Editing a minibinder against an HFX-2341-like N-terminal domain-containing protein

A helix-borne tryptophan stood out at the modelled binding site on the target, an HFX-2341-like N-terminal domain-containing protein. Side chains from two helices of an 89-residue minibinder gathered around its ring.

Target sequence, possibly one domain of the protein: MKYIVIAPLGDMMDALYVGIKEFPTEKIILVTADRKRQEAIKIKNDLEKFKIPTHIMYVLGNSETEIWESTFMAIARIRSQEIGKEILVNVATGDRTTRCAATSAAFVNGLKAFAVDNDKALMLPVMKFNYYKIISDKKMKILKILHDKDCCSSLEELSKKAKMSLPLISYHINGNLKSDGLKEMGLVETTENRGRISVTLSPLGKMLVRGYITPEEEAEK

Starting binder: DDLDEIFDDDFFRGADGGSSSYADLLDKAQEMMRKAHERFMRFRRRSDDDDDDDEDTRPAFDAYIDATDRFLRFVEKFYRSARRDRRRR

Predicted structure:
């Protein structure tokens, strides 16, 4: 499955390419003020040389707050236009104002979003609902087990340590059509090597698990 | 609201005694950003009626921008700390 990536055009356009490296990308939608038209067209042409379809959505505004509002509304409109698609908001590419608009629009509209630190994408916490309220006790148990550094090179190893069947582990990692698994929630990462699936915490997963470990326990080690 | 309390140096070491977990601190940072956003939107809505271009809306907007920057810096600092811990033995 590939993502539609929404990215404001601004000061940090190198972060756009970090997102392309980290996520399978179906299409990029650049959101930009008309005064940056030439830069947006240049980036679009470069991306299409690499077979990444790119659309430019122009926003209006003469003041900082007008640019904020039109950027926020453009992202909301894209969400309503791309129903049923997997959407990512890149909150790292914009300037200070459009970065704020993109972050807030993602949160209000329940869109997955990521920031960039150097050459790594950092998934933001989902603000529409509190992860701690929707994570089942079994999913949290799995996350805590993965927090221990020597796990897990296979689903079988995770199954044994969690004392859960392989089908139950697979359900919690991958989910089904009606329920998101830990991978879709962005809390774990998997790597397949010759039929073995290793599972590790994502950076977001580490952040969430640390929230369940008291600061005293974290400091005492 | 007091965003400086959230992002001081003790934030990453955990508070003493009555300390908050990382989950509580993340929730607080998100809530402060949400409150700043709602405050800005409230003033923005009133300004549309009166053509009040910057009187109360500009300070609310600036606070909201700042709250967003601080939240994103919190997330970045947390990930840097998590990556540093992985490289140690």
């Amino acid at each position: 499955m590939k993502y539609i990536v929404i990215a404001p055009l601004g000061d940090m356009m190198d972060a756009l390419y970090v997102g392309i490296k980290e996520f399978p990308t179906e299409k990029i939608i650049l959101v930009t003020a008309d005064r940056k038209r030439q830069e947006a067209i240049k980036i679009k042409n470069d991306l299409e040389k690499f077979k990444i379809p790119t659309h430019i959505m122009y926003v209006l505004g003469n003041s900082e707050t007008e640019i904020w509002e039109s950027t926020f509304m453009a992202i909301a409109r894209i969400r309503s236009q791309e129903i049923g698609k997997e959407i990512l908001v890149n909150v790292a590419t914009g300037d200070r104002t459009t970065r704020c608009a993109a972050t807030s629009a993602a949160f209000v509209n329940g869109l997955k979003a990521f920031a960039v630190d150097n050459d790594k994408a950092l998934m933001l916490p989902v603000m529409k609902f509190n992860y701690y309220k929707i994570i089942s006790d079994k999913k949290m148990k799995i996350l805590k087990i993965l927090h221990d550094k020597d796990c897990c090179s296979s689903l079988e190893e995770l199954s044994k340590k969690a004392k859960m069947s392989l089908p139950l582990i697979s359900y919690h990692i991958n989910g089904n059509l009606k329920s998101d698994g830990l991978k879709e929630m962005g809390l774990v990462e998997t790597t397949e090597n010759r039929g073995r699936i290793s599972v590790t915490l994502s950076p977001l997963g580490k952040m969430l698990v640390r929230g369940y470990i008291t600061p005293e326990e974290e400091a005492e080690k | 609201d007091d965003l400086d309390e959230i992002f001081d140096d003790d934030f990453f070491r955990g508070a003493d005694g009555g300390s908050s977990s990382y989950a509580d601190l993340l929730d607080k940072a998100q809530e402060m950003m949400r409150k700043a956003h709602e405050r800005f939107m409230r003033f923005r809505r009133r300004s549309d009626d009166d053509d009040d271009d910057d009187e109360d809306t500009r300070p609310a907007f600036d606070a909201y921008i700042d709250a967003t920057d601080r939240f994103l810096r919190f997330v970045e600092k947390f990930y840097r700390s998590a990556r540093r811990d992985r490289r140690r033995r």

Every structure and effect reported here came from a computed prediction of the interface, with nothing measured.

Initially, binder His37, Phe40 and Met41 in helix 2, with Phe61 and Tyr64 in helix 3, surrounded target Trp68. Further along, binder Met33 and Phe71 met target Phe107, and binder Asp69 paired with target Arg96 and Arg99. Each step edited the reference, meaning the best binder so far, and was compared with it. Edits were carried forward only where stated.

Step 1. R44G removed a helix 2 arginine that formed a salt bridge with target Glu69. The design ranked about the same. Gly44 had no lasting contact, and binder Tyr64 lost its hydrogen bond to target Trp68, so neither polar link appeared decisive.

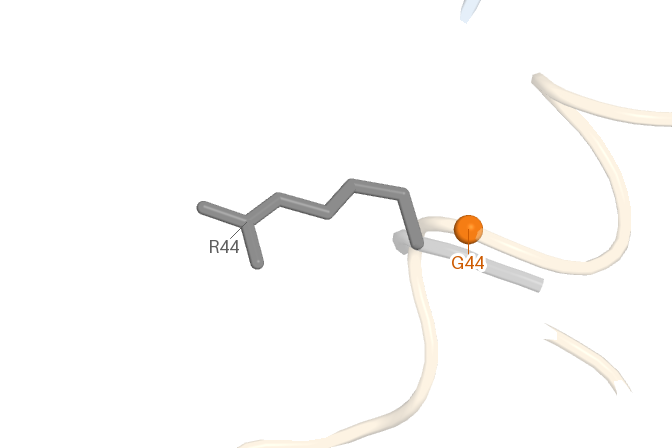
R44G, with the old side chain gray and the new residue orange; target residues, blue in close-ups, were too distant to draw. These views use one predicted model apiece and draw its polar contacts as dashes; only those that persist from model to model count as bonds in the text.

Step 2. F61V + Y64I replaced two aromatics in helix 3. Phe61 had rested against target Glu64, Thr65 and Trp68, while Tyr64 touched target Trp68 and Cys100 and hydrogen-bonded to Trp68 and Ser104. Predicted affinity was lower, and the binder could not be placed reliably. The smaller side chains probably covered the tryptophan poorly, though their separate effects were unknown.

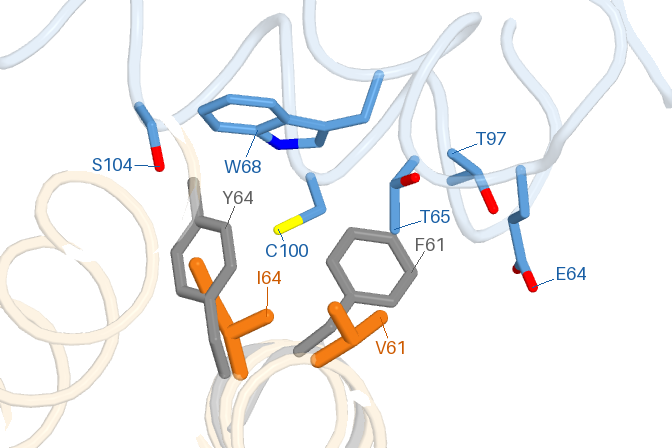
F61V + Y64I overlaid on the earlier pose, near target Glu64, Thr65, Trp68, Cys100 and Ser104.

Step 3. F61N changed only the phenylalanine lying against target Glu64, Thr65 and Trp68. This variant ranked far worse, and no dependable pose emerged. As with valine, losing the broad ring likely cost packing, and a polar amide would also be costly to bury.

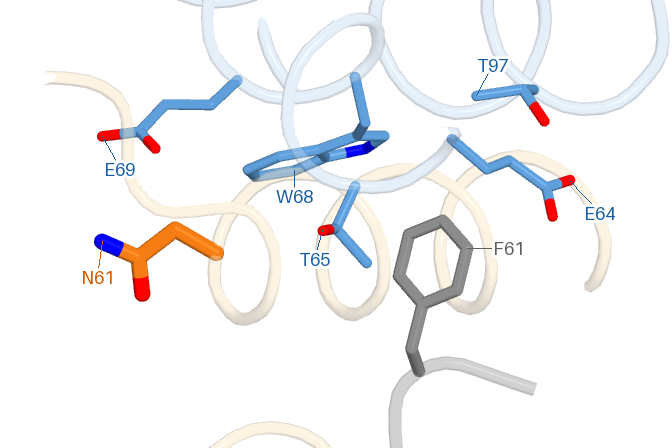
F61N overlaid on the earlier pose, near target Glu64, Thr65 and Trp68.

Step 4. D9R reversed the charge of a helix 1 residue with no persistent target contact. The design ranked better and became the reference. Arg9 found no partner either, but the pose shifted: binder Tyr64 gained a hydrogen bond to the backbone of target Cys100, and binder Met33 left target Thr103. The benefit was presumably indirect.

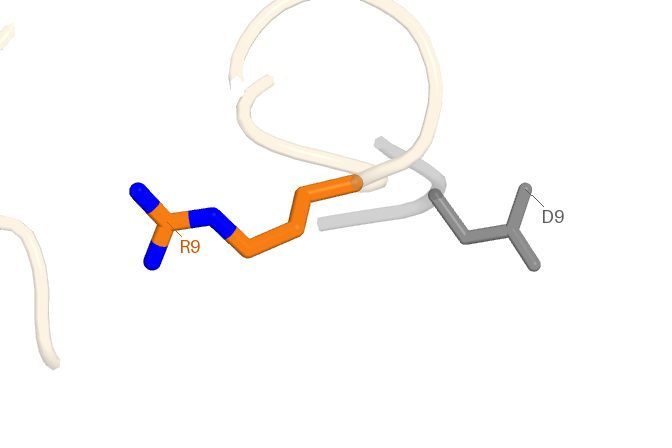
D9R, with no target residue near enough to draw.

Step 5. D27E lengthened an acidic side chain in helix 2 that did not consistently reach the target. Predicted affinity was essentially unchanged. Glu27 also stayed free, and new contacts from binder Met33 and Met41 to target Thr103 and Leu204, respectively, seemed to add little.

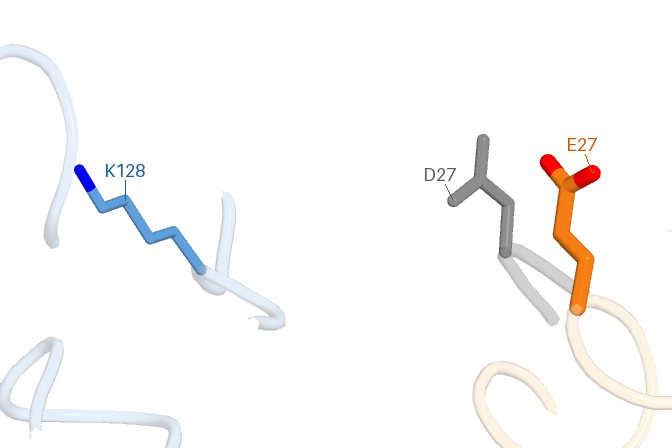
D27E beside target Lys128.

Step 6. R34M replaced a helix 2 arginine that leaned on target Phe129. Predicted affinity was higher, and the edit was kept. Met34 and binder Gln30 now lay against target Phe107, while binder Met33 regained target Thr103. An uncharged, flexible side chain plausibly suited this nonpolar patch better.

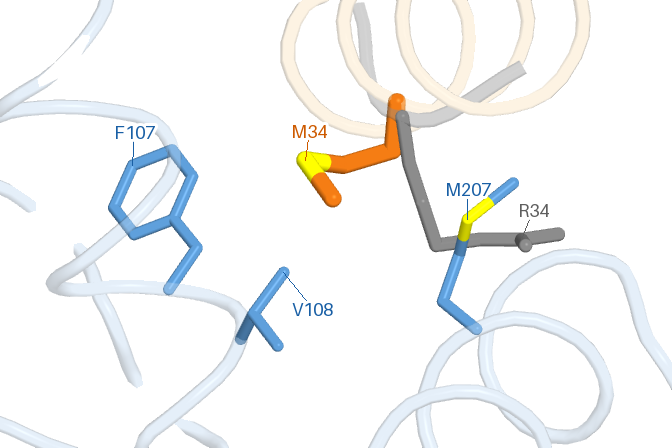
R34M with target Phe107, Val108 and Met207.

Step 7. E76I put a nonpolar residue in helix 3, where glutamate touched target Leu122. The ranking hardly moved. Ile76 met target Asp117, while binder His37 lost a hydrogen bond to target Ser104 and binder Met33 left target Thr103. Those losses may have offset any benefit from removing an acid near Asp117.

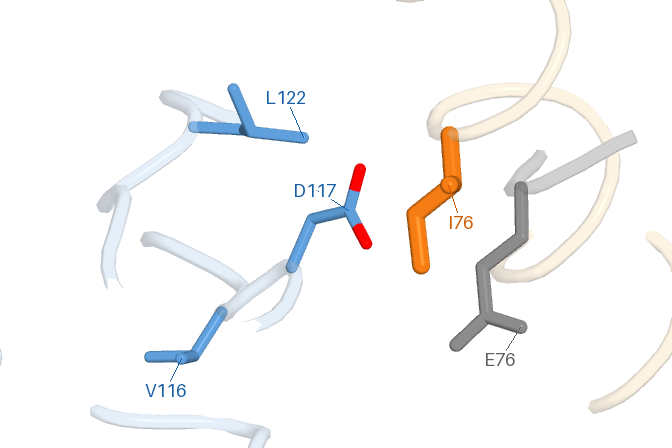
E76I with target Val116, Asp117 and Leu122.

Step 8. E31A + K35R altered two helix 2 residues, neither in sustained contact with the target. The variant ranked level with the reference. The replacements were equally uninvolved, which probably explained the result.

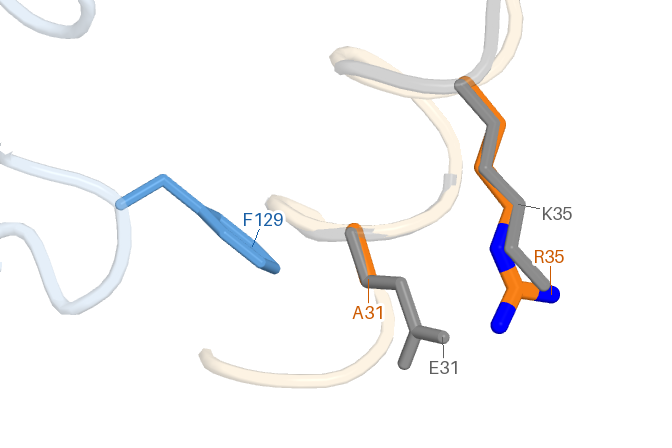
E31A + K35R with target Phe129.

Step 9. Q30F + H37M changed the interface side of helix 2. Gln30 had touched target Phe107, and His37 had contacted target Trp68 and Phe72 while hydrogen-bonding to Ser104. The pair ranked better, and both edits were carried forward. Phe30 reached target Phe107 and Phe129, Met37 lay on Trp68, and binder Leu26 and Asp27 also met Phe129, although binder Met33 and Met34 left Phe107. Added aromatic packing may have outweighed the lost hydrogen bond, but neither edit was tested alone.

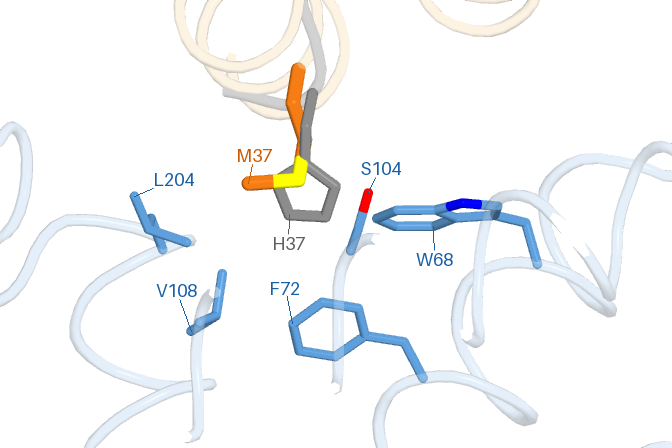
H37M with target Trp68, Phe72, Ser104, Val108 and Leu204.

Step 10. R80P placed proline late in helix 3, where arginine formed a salt bridge with target Asp117. Predicted affinity stayed about the same. Pro80 only grazed target Leu122, and binder Tyr79 lost its contact there. This end of the helix apparently contributed little, since it tolerated a residue that usually disrupts helices.

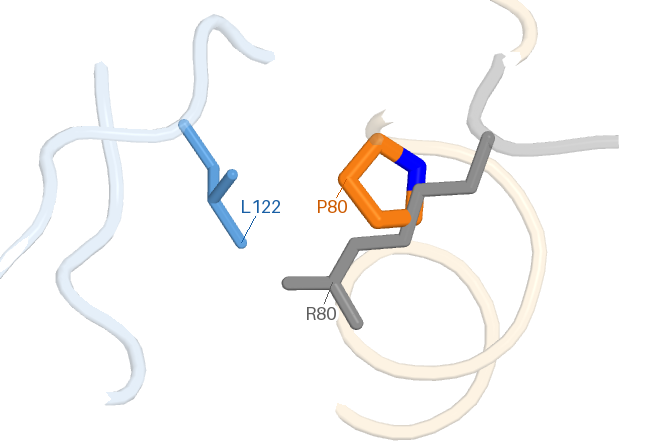
R80P beside target Leu122.

Step 11. M37I + E76D changed the helix 2 methionine on target Trp68 and the helix 3 glutamate that touched target Leu122 and the similarly charged Asp117. The design ranked far worse, with a pose too uncertain to assign contacts. Isoleucine, branched near the backbone, may have fitted badly beside Trp68, while aspartate retained the negative charge. The neutral result of E76I cast more suspicion on position 37, without settling the matter.

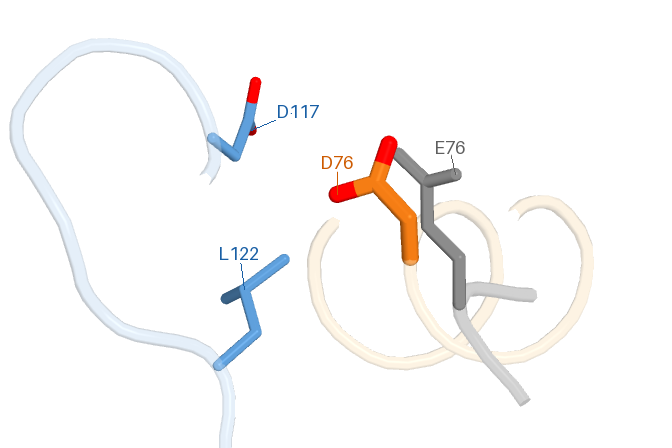
E76D with target Asp117 and Leu122.

Step 12. R45T shortened a helix 2 residue that paired with target Glu189 and rested on Pro203. There was no appreciable change in ranking. Thr45 merely brushed Pro203, suggesting that the salt bridge was dispensable, as ion pairs exposed to water often are.

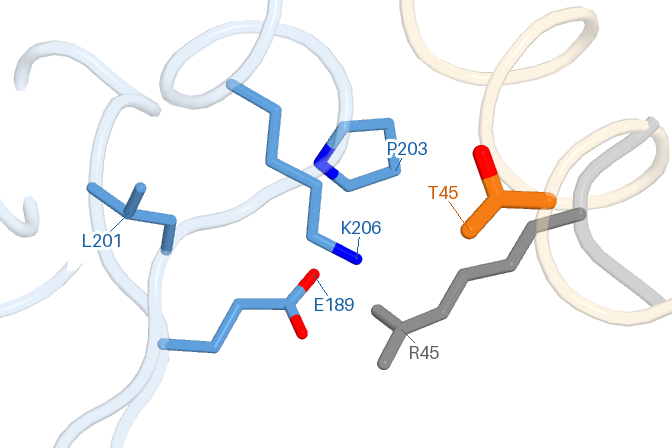
R45T with target Glu189, Leu201, Pro203 and Lys206.

Step 13. V75M enlarged the helix 3 valine seated against target Pro125. Predicted affinity came out lower. Met75 still touched Pro125, but binder Asp27 left target Phe129 and binder Arg45 lost its salt bridge to target Glu189. Since that bridge had seemed dispensable, the likelier cause was the longer side chain disturbing the wider fit.

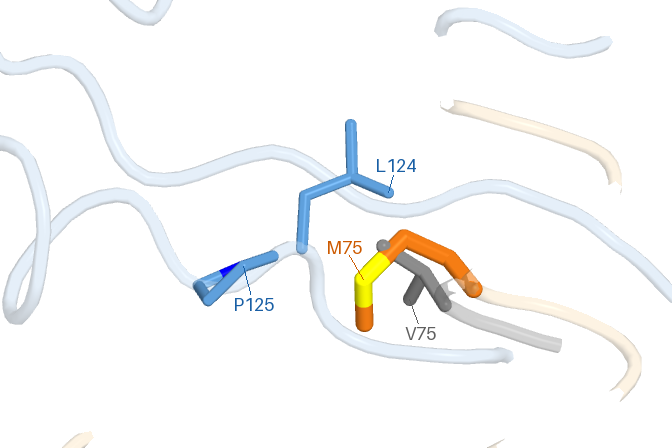
V75M with target Leu124 and Pro125.

Step 14. M41L exchanged a helix 2 methionine lying among target Trp68, Pro203 and Met207. The variant ranked better and took over as the reference. Leu41 kept the same partners, while binder Met37 gained target Ser104 and Val108, and binder Glu38 reached target Leu204. The more compact leucine perhaps let the helix settle closer.

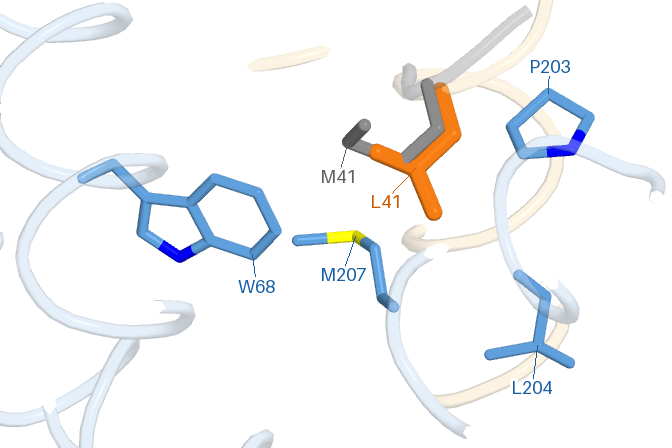
M41L with target Trp68, Pro203, Leu204 and Met207.

Step 15. E38R reversed the charge of the helix 2 residue touching target Leu204. Predicted affinity was comparable to that of the reference. Arg38 kept that contact and added a hydrogen bond to target Tyr131, which may have done little more than replace bonds to water.

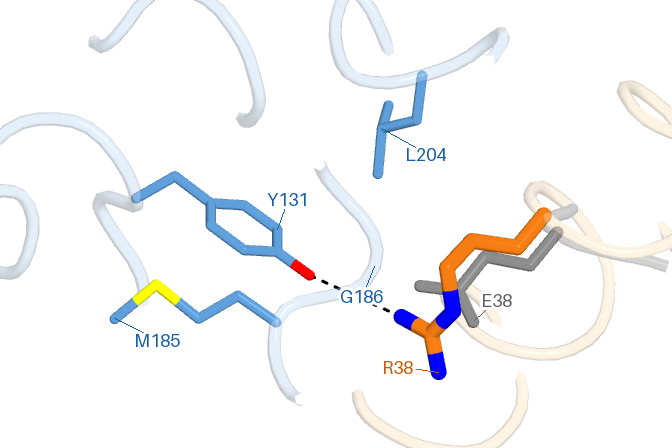
E38R with target Tyr131, Met185, Gly186 and Leu204.

Step 16. R70T replaced a helix 3 arginine that had no regular partner on the target. The design ranked much as before. Thr70 had none either, consistent with a position outside the interface.

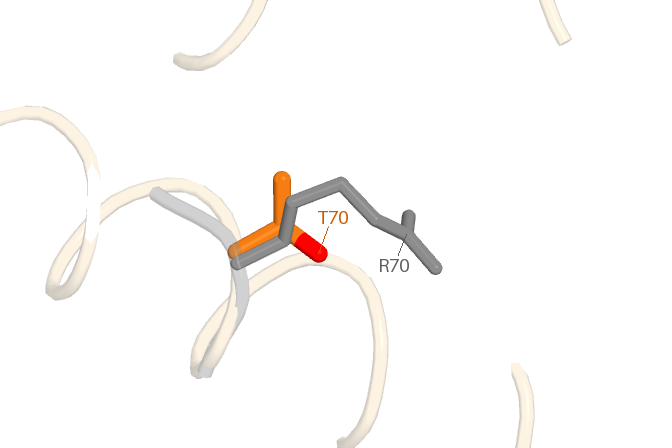
R70T, with no target residue within drawing distance.

Step 17. D2E lengthened an aspartate in the binder's N-terminal loop that formed a salt bridge with target Lys112. Predicted affinity held roughly steady. Glu2 made no stable contact, so this bridge also seemed to matter little.

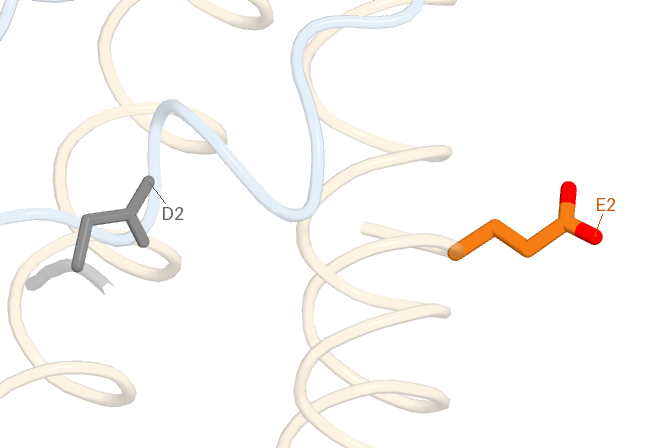
D2E, with no target residue close enough to show.

The best design overall came from step 14. It carried D9R + Q30F + R34M + H37M + M41L, ranked far better than the start, and had a confidently predicted interface.

Final binder: DDLDEIFDRDFFRGADGGSSSYADLLDKAFEMMMKAMERFLRFRRRSDDDDDDDEDTRPAFDAYIDATDRFLRFVEKFYRSARRDRRRR

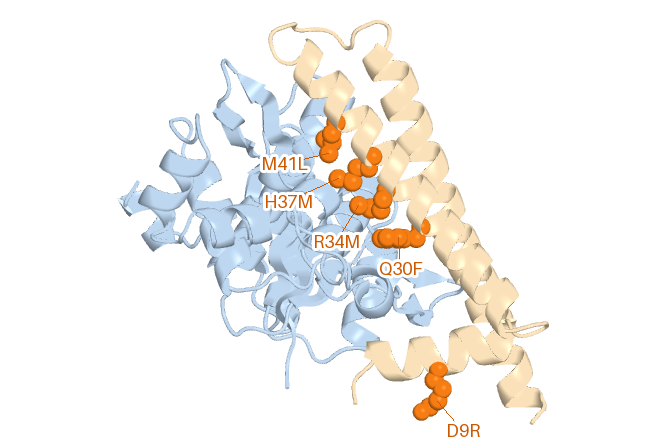
The final complex, with the target pale blue, the binder pale orange and side chains differing from the start as orange spheres.

The predictions favored a close, largely nonpolar enclosure of target Trp68: aromatics at binder positions 40, 61 and 64, methionine at 37 and leucine at 41. Single edits supported Phe61 and Leu41, whereas positions 37 and 64 changed only in paired edits, and Phe40 was never varied. Near target Phe107 and Phe129, the favored design had phenylalanine at 30, introduced alongside Met37, and methionine at 34, although Met34 ended without a persistent contact. Compact valine at 75 suited target Pro125, and arginine at 9 helped for reasons its contacts did not explain.

Binder Asp66 and Asp69 paired with target arginines but went untested, while salt bridges from binder positions 2, 44, 45 and 80 could each be lost at little predicted cost. The changes to avoid, by these predictions, were a small polar residue at 61, methionine at 75, and the combinations F61V + Y64I and M37I + E76D.